# A Helical Minibinder on a SnoaL-like Domain: Reading an Interface Side Chain by Side Chain

A tyrosine in a loop is the most distinctive residue of this site: a broad aromatic ring with a polar hydroxyl, set among greasy and charged neighbors. The target is a SnoaL-like domain-containing protein from Frankiaceae, and the chain shown may be only one domain of it. The binder is an 84-residue helical minibinder. Every structure and every effect on binding described here is computed, not measured, and any of it could be mistaken.

Target sequence: MDGEPTAKSDAVVRIVDGLLAAWREPDQDERTRRLEGCVAGTVVFTNPATRVEGPAGISAHIAQVRDRLPGYLPVRTSGIDIHHDHARFEWSLRDSAGNVGLRGFDILKFDSAPAILAVTSFFGPIPRITYTYGSTNGSNEGPSG

Starting binder sequence: MDMSGMSIEEILEEVKKVAKELKKEGHSLQSILHVLLLGIAKAMTPEQRREYFKLVDGMEDGDLEDAEEIAEFVKNILENKKKQ

## The site and the two helices that meet it

The tyrosine is Tyr72 of the target. Around it lie the target's Leu69 and Pro70, the strand residues Gly101, Leu102, Arg103 and Phe123, and the loop residues Pro48, Ala49, Gly124 and Pro125. Asp67 and Arg68, at the end of a target helix, add charge.

The binder meets this surface mostly with helices 2 and 3. On helix 2, Gln30 rests on Gly124 and Pro125, while Ser31 and Val35 lie against Pro48. His34 touches Leu102 and Phe123, Leu38 covers Leu69, and Ala41 sits close to Arg68 and Leu69. Lys42 forms a salt bridge with Asp67. On helix 3, Phe53 contacts Tyr72 and Gly101, and Asp57 forms a salt bridge with Arg103.

Each variant below is compared with the parent sequence, meaning the best design so far. Most variants carry two replacements, so an outcome belongs to the pair unless another variant separates them.

## Leu38 and Phe53: greasy contacts on two helices

The first variant is K23E + L38I, and it is predicted to impair binding strongly. The parent sequence stays as it was. Lys23, on helix 1, has no lasting contact with the target, whereas Leu38 covers the target's Leu69. With both replacements, the model no longer settles on a placement for the binder, so the new contacts cannot be read. Isoleucine is as greasy as leucine but branches closer to the backbone, and that change of shape may matter here.

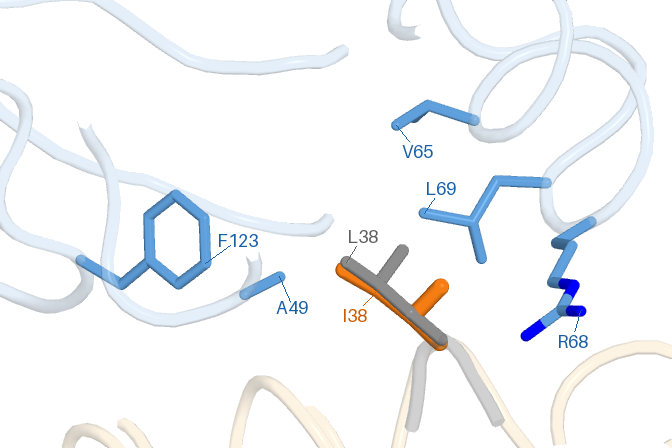
Close-up of L38I, with the old side chain in gray, the new one in orange and target residues including Arg68 and Leu69 in blue. Only one of the repeated predictions is pictured each time, with dashes for its possible hydrogen bonds; the discussion ignores those that don't recur across predictions.

The next variant, R50H + F53I, turns to helix 3. It is computed to be unfavorable, by a plain margin, and is not carried forward. In the parent sequence Arg50 only grazes the target's Tyr72, while Phe53 rests on Tyr72 and Gly101. Again no trustworthy placement emerges. Isoleucine lacks the aromatic ring of phenylalanine, which may weaken the match to Tyr72, but the histidine at 50 could also contribute.

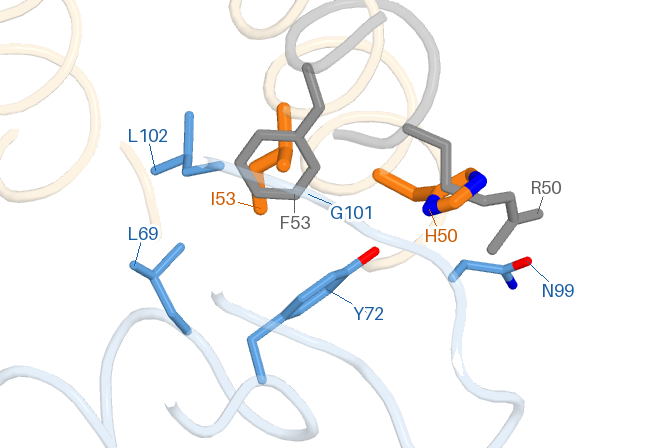
Close-up of F53I and R50H near the target's Tyr72, Asn99 and Gly101.

G26R + F53L keeps the focus on position 53. This variant is predicted to be neutral, and the parent sequence is retained. Residue 26, in a loop, has no steady contact with the target either as glycine or as arginine. Leu53 still reaches Tyr72 and Gly101, the same two residues that Phe53 touches. A flexible greasy side chain can apparently stand in for the ring.

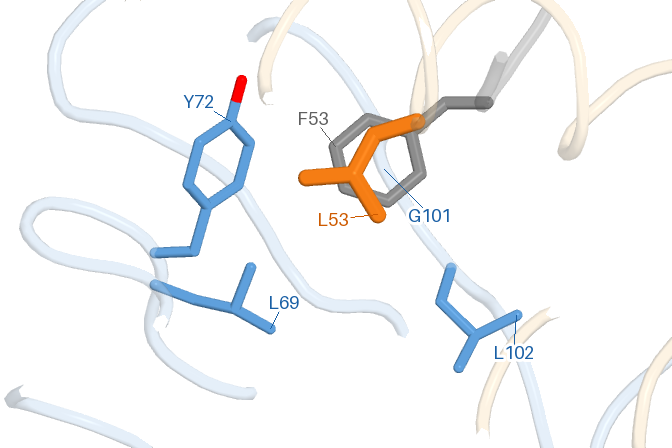
Close-up of F53L beside the target's Tyr72 and Gly101.

In L38F + G39N, both replacements fall on helix 2. The variant is computed to be neither favorable nor unfavorable to any real degree, so the parent sequence stands. Phe38 keeps the contact with Leu69 and adds Leu102 and Phe123, and its backbone hydrogen-bonds to Arg68. Residue 39 makes only slight contact with Arg68 before and after, and the backbone of the binder's Met1 gains a hydrogen bond to Arg68. The contacts do not explain why these additions bring no predicted benefit.

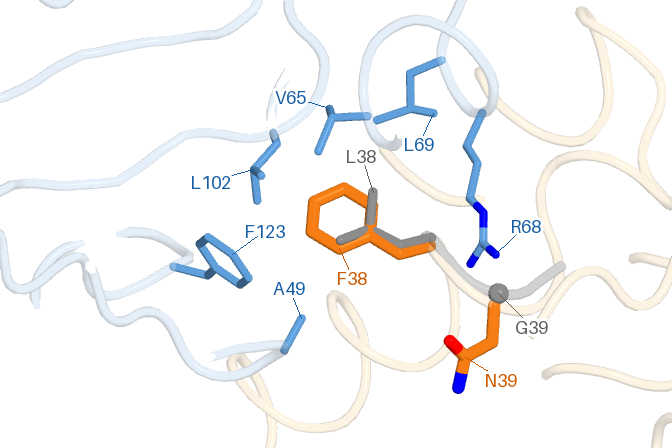
Close-up of L38F and G39N with the target's Arg68, Leu69, Leu102 and Phe123.

## Small and large side chains at 41, 31 and 53

A41L + F53W enlarges two side chains at once. It is predicted to impair binding strongly, and the parent sequence is kept. Ala41 is a small residue set against the target's Arg68 and Leu69, and Phe53 sits on Tyr72 and Gly101. The model finds no reliable placement for the variant. Extra bulk at one or both positions may not fit, though the pair does not show which one is at fault.

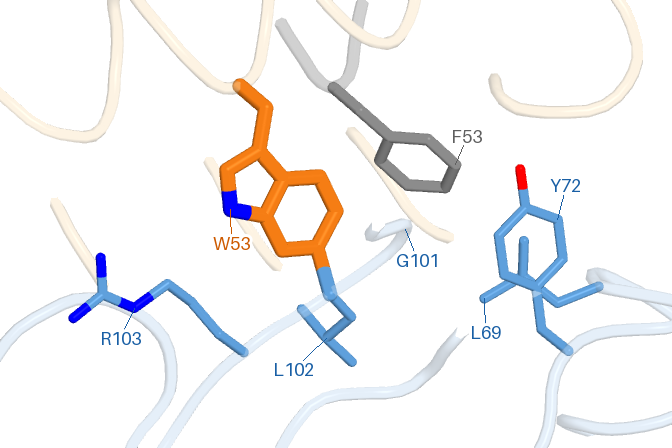
Close-up of F53W near the target's Tyr72, Gly101 and Leu102.

The variant S31I + F53N puts a greasy residue at 31 and a polar one at 53. It is computed to be plainly unfavorable, and nothing is carried forward. Ser31 lies against the target's Pro48 in the parent sequence, and Phe53 against Tyr72 and Gly101. Neither contact can be followed, because the modelled placement is unreliable. Asparagine offers little greasy surface to replace the phenylalanine, a likely part of the loss.

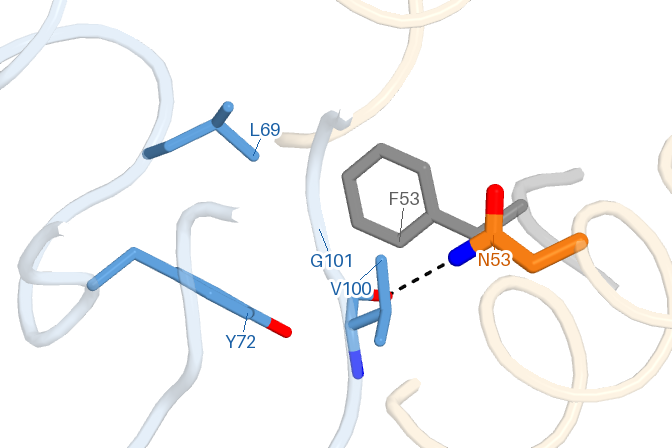
Close-up of F53N with the target's Tyr72 and Gly101.

## Position 34 beside Phe123

H34F + E68D pairs a replacement in the middle of helix 2 with one on helix 4. It is predicted to improve binding by a large margin, and it becomes the new parent sequence. His34 touches the target's Leu102 and Phe123; Phe34 keeps both and adds Leu69. Residue 68 of the binder has no steady contact with the target as glutamate or as aspartate. A nonpolar ring probably suits these greasy neighbors better than the more polar histidine, although E68D is never tested alone.

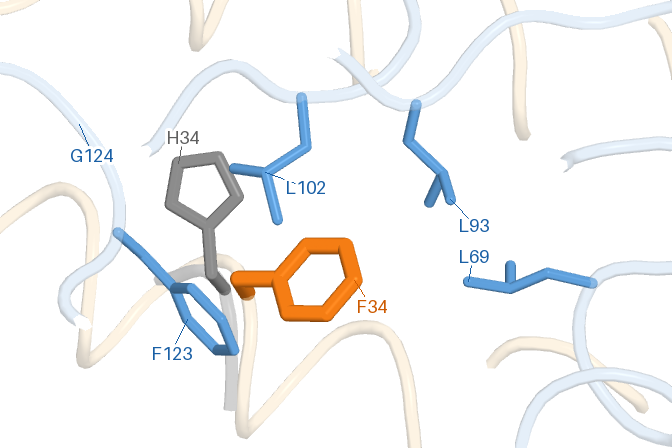
Close-up of H34F among the target's Leu69, Leu102 and Phe123.

F34N + R50K tests the same position from the new parent sequence. The variant is computed to be strongly unfavorable, so Phe34 remains. Asn34 still touches Leu102 and Phe123 but gives up Leu69, while Leu38 picks up a contact with Phe123. At 50, lysine makes the same slight contacts as arginine, with Tyr72, Asp95 and Asn99. The likelier cause is therefore the small polar side chain at 34, which covers less of the greasy surface.

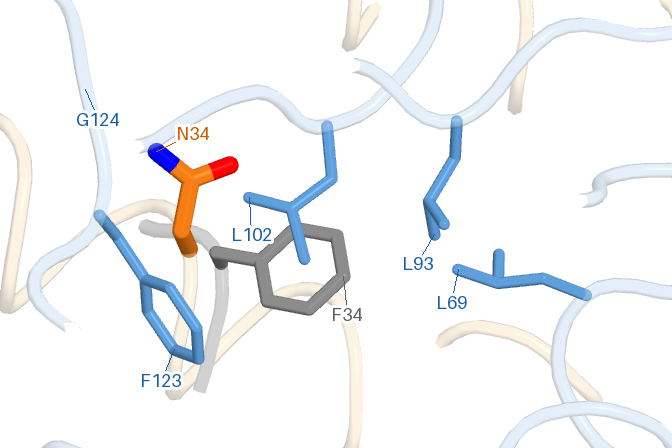
Close-up of F34N with the target's Leu69, Leu102 and Phe123.

## Charged partners at the rim

M1Y + E60R changes the binder's first residue and a loop residue. It is predicted to impair binding strongly, and the parent sequence is unchanged. Met1 only grazes the target's Arg68, and Tyr1 gains a backbone hydrogen bond to it. Glu60, by contrast, forms a salt bridge with the target's Arg128, and Arg60 has no steady contact at all. Swapping an opposite charge for a like one probably accounts for much of the loss.

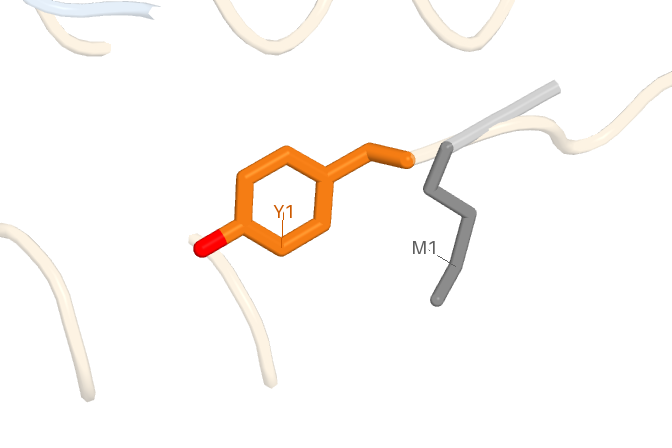
Close-up of M1Y, with no target residue close enough to be drawn.

The next variant, R50E + D57A, alters two charged positions on helix 3. It is computed to be strongly unfavorable and is set aside. Asp57 makes a salt bridge with the target's Arg103, and Ala57 leaves only a slight contact there. Glu50 meanwhile places a negative charge close to the target's Asp95. Both changes are electrostatically unwelcome, and the pair cannot say how the cost is shared.

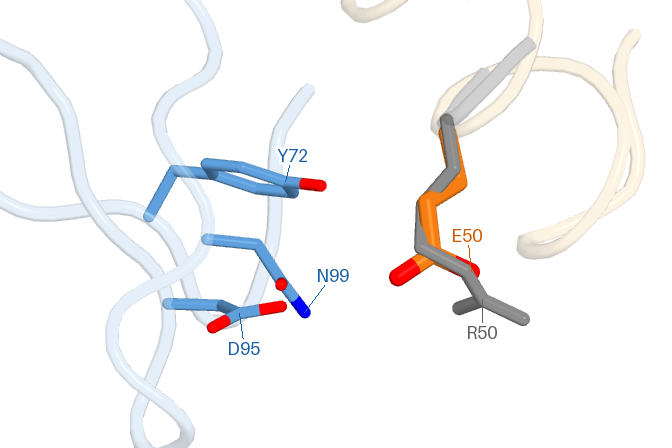
Close-up of R50E near the target's Tyr72, Asp95 and Asn99.

## The Leu37–Leu38 pair over Leu69

L38V + R49W trims one side chain and enlarges another. It is predicted to impair binding, plainly though not drastically, and the parent sequence holds. Val38 keeps the backbone hydrogen bond to Arg68, but its side chain now rests on Arg68 instead of Leu69. Trp49 settles on Leu69, Pro70 and Tyr72, where Arg49 makes only slight contacts. The backbone of Gly39 also gains a hydrogen bond to Arg68, and Ala41 gains a contact with Leu69. The contacts as a whole do not explain the loss, but the shorter valine's lost hold on Leu69 may contribute.

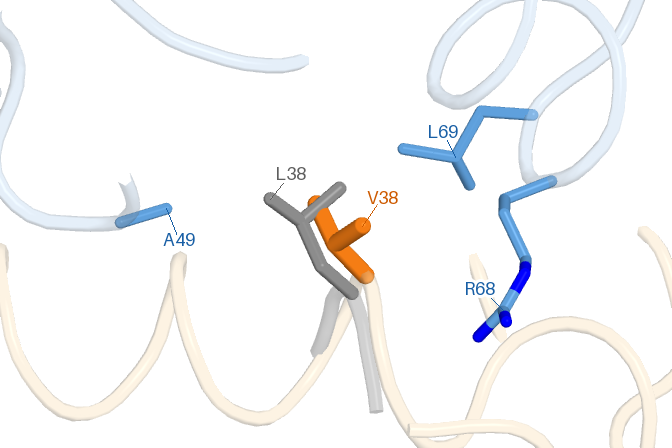
Close-up of L38V with the target's Arg68 and Leu69.

L37A + L38V shortens both neighbors. The variant is computed to be strongly unfavorable, and both leucines stay. Leu37 rests on the target's Leu69, and Ala37 has no steady contact. Val38 shifts from Leu69 to Arg68, just as in the previous variant, and the binder's Asp2 gains a contact with Arg68. Losing two greasy contacts with Leu69 offers a simple explanation.

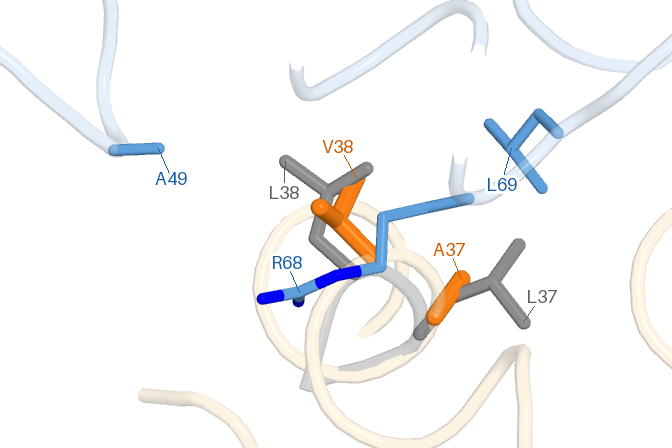
Close-up of L38V and L37A with the target's Arg68 and Leu69.

## Residues 30 and 53 at the two ends of the site

Q30N + F53M joins a polar-for-polar replacement on helix 2 to a greasy-for-greasy one on helix 3. It is predicted to improve binding by a plain margin and becomes the parent sequence. Asn30 touches Phe123 and Gly124, where Gln30 touches Gly124 and Pro125. Met53 keeps the contacts with Leu69, Tyr72 and Gly101 and adds Leu102. Methionine is greasy and flexible, which may help it follow this surface, but the two replacements are never separated.

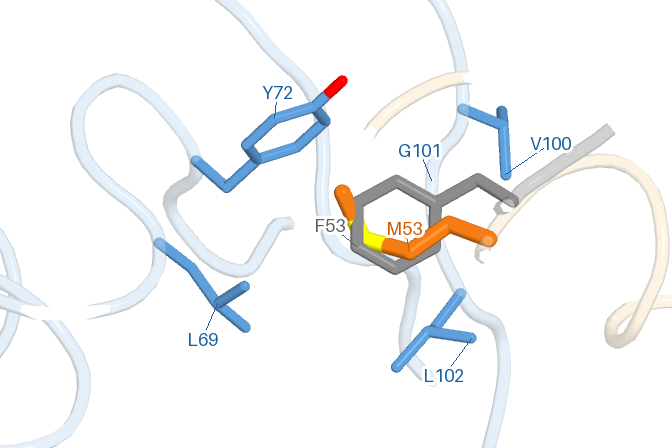
Close-up of F53M with the target's Leu69, Tyr72, Gly101 and Leu102.

## Helix 2 and helix 3 near Arg68

M1F + L37Y brings in two aromatic residues. It is computed to be strongly unfavorable, and the parent sequence remains. Residue 1 makes the same slight contact with Arg68 in both forms. Tyr37 keeps Leu69, adds Arg68, and hydrogen-bonds through its side chain to the backbone of Arg68. However, the neighboring Leu38 loses its contact with Leu69, so the larger tyrosine may disturb the greasy packing more than its hydrogen bond repays.

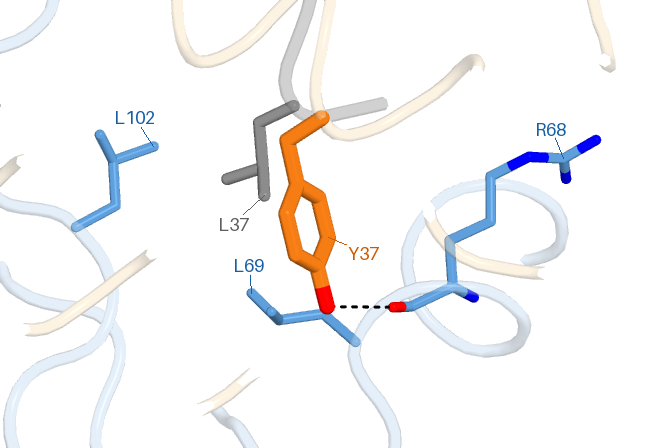
Close-up of L37Y with the target's Arg68 and Leu69.

R49K + V56S modifies helix 3 at two places. The variant is predicted to leave binding about level, and it is not carried forward. The side chain of Lys49 hydrogen-bonds to the backbone of Arg68, where Arg49 only grazes Arg68, Leu69 and Pro70. Residue 56 makes slight contact with Leu102 as valine or serine. Asp57 gains a contact with Leu102, while Asn30 loses Gly124 and Met53 loses Leu69. These gains and losses may simply offset each other.

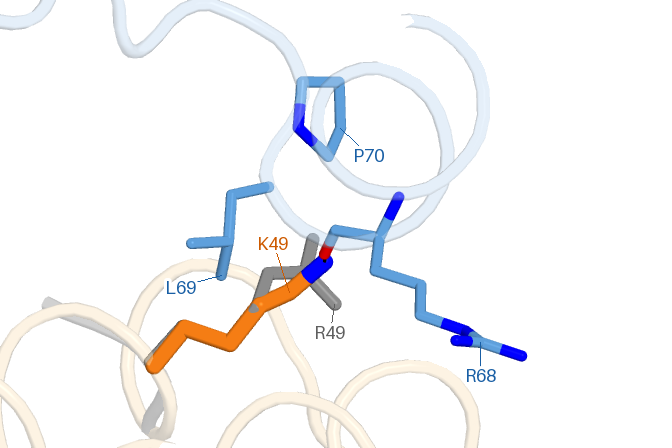
Close-up of R49K with the target's Arg68, Leu69 and Pro70.

L38R + A41E places two charged side chains on helix 2. It is predicted to impair binding strongly, and the parent sequence is kept. Leu38 lies over Arg68 and Leu69, and Ala41 against Arg68. The model gives no dependable placement for the variant. Arg38 would trade a greasy side chain for a positive charge near the target's own arginine, a probable source of trouble; the part played by Glu41 is unclear.

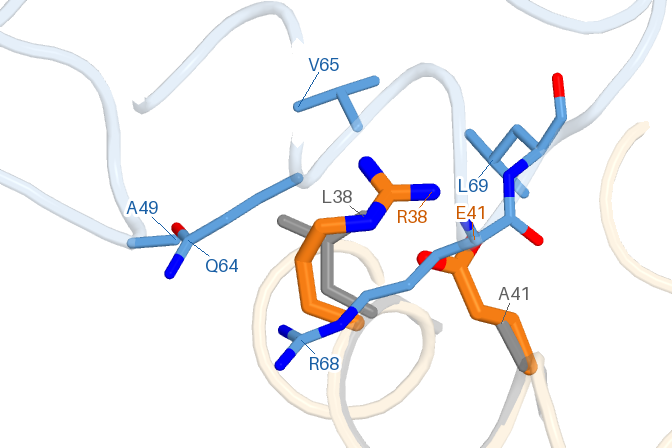
Close-up of L38R and A41E laid onto the earlier design's pose, with the target's Arg68 and Leu69.

R50Q + M53R returns to helix 3. It is computed to be strongly unfavorable, so Met53 stays. The binder shifts on the target. Arg53 contacts Val100 and hydrogen-bonds through its side chain to that residue's backbone, but it loses all four of methionine's contacts and sits close to the target's Arg103, a like charge. Gln50 only grazes Asn99 and Val100. Elsewhere, Asn30 exchanges its contact with Gly124 for a side-chain hydrogen bond to the backbone of Phe123, Phe34 reaches Gly124, Leu38 reaches Phe123, and Leu37 loses Leu69. The buildup of positive charge near Arg103 is a reasonable suspect.

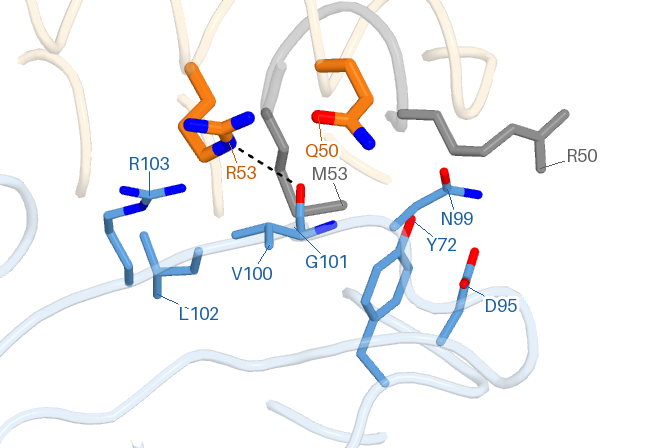
Close-up of M53R and R50Q with the target's Val100, Gly101, Leu102 and Arg103.

## The complete interface

The best design overall is the parent sequence that carries H34F, E68D, Q30N and F53M. It is predicted to bind far better than the starting design, and its modelled interface is a confident one.

Final binder sequence: MDMSGMSIEEILEEVKKVAKELKKEGHSLNSILFVLLLGIAKAMTPEQRREYMKLVDGMEDGDLEDADEIAEFVKNILENKKKQ

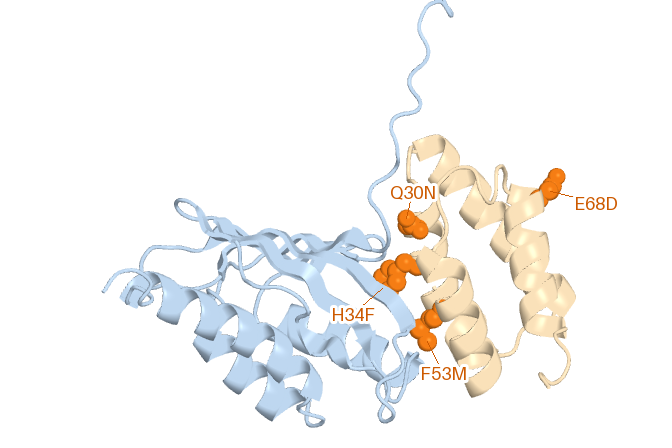
The whole final complex, with the target in pale blue, the binder in pale orange and the side chains that differ from the start shown as orange spheres.

## What this target wants from a binder

The predictions favor a greasy center framed by matched charges. At position 34, phenylalanine suits the target's Leu102 and Phe123; histidine and asparagine fare worse in the pairs tried. Positions 37 and 38 should cover Leu69. Leucine is the safest choice at both, phenylalanine is tolerated at 38, and the variants with alanine or tyrosine at 37, or with isoleucine, valine or arginine at 38, all lose ground.

Position 53 calls for a flexible greasy side chain against Tyr72 and Gly101. Methionine appears in the best design and leucine holds level with phenylalanine, while the variants with isoleucine, tryptophan, asparagine or arginine decline. Position 41 seems best left as a small alanine, though leucine and glutamate are tested there only alongside other doubtful replacements.

At the rim, the predictions favor keeping negative charges at 57 and 60, facing the target's Arg103 and Arg128. Lys42, opposite Asp67, follows the same logic but is never varied. The things to avoid are like charges near Asp95, Arg103 or Arg128, and polar or shortened side chains over the greasy center. New contacts alone are a poor guide: several variants gain them without any predicted benefit.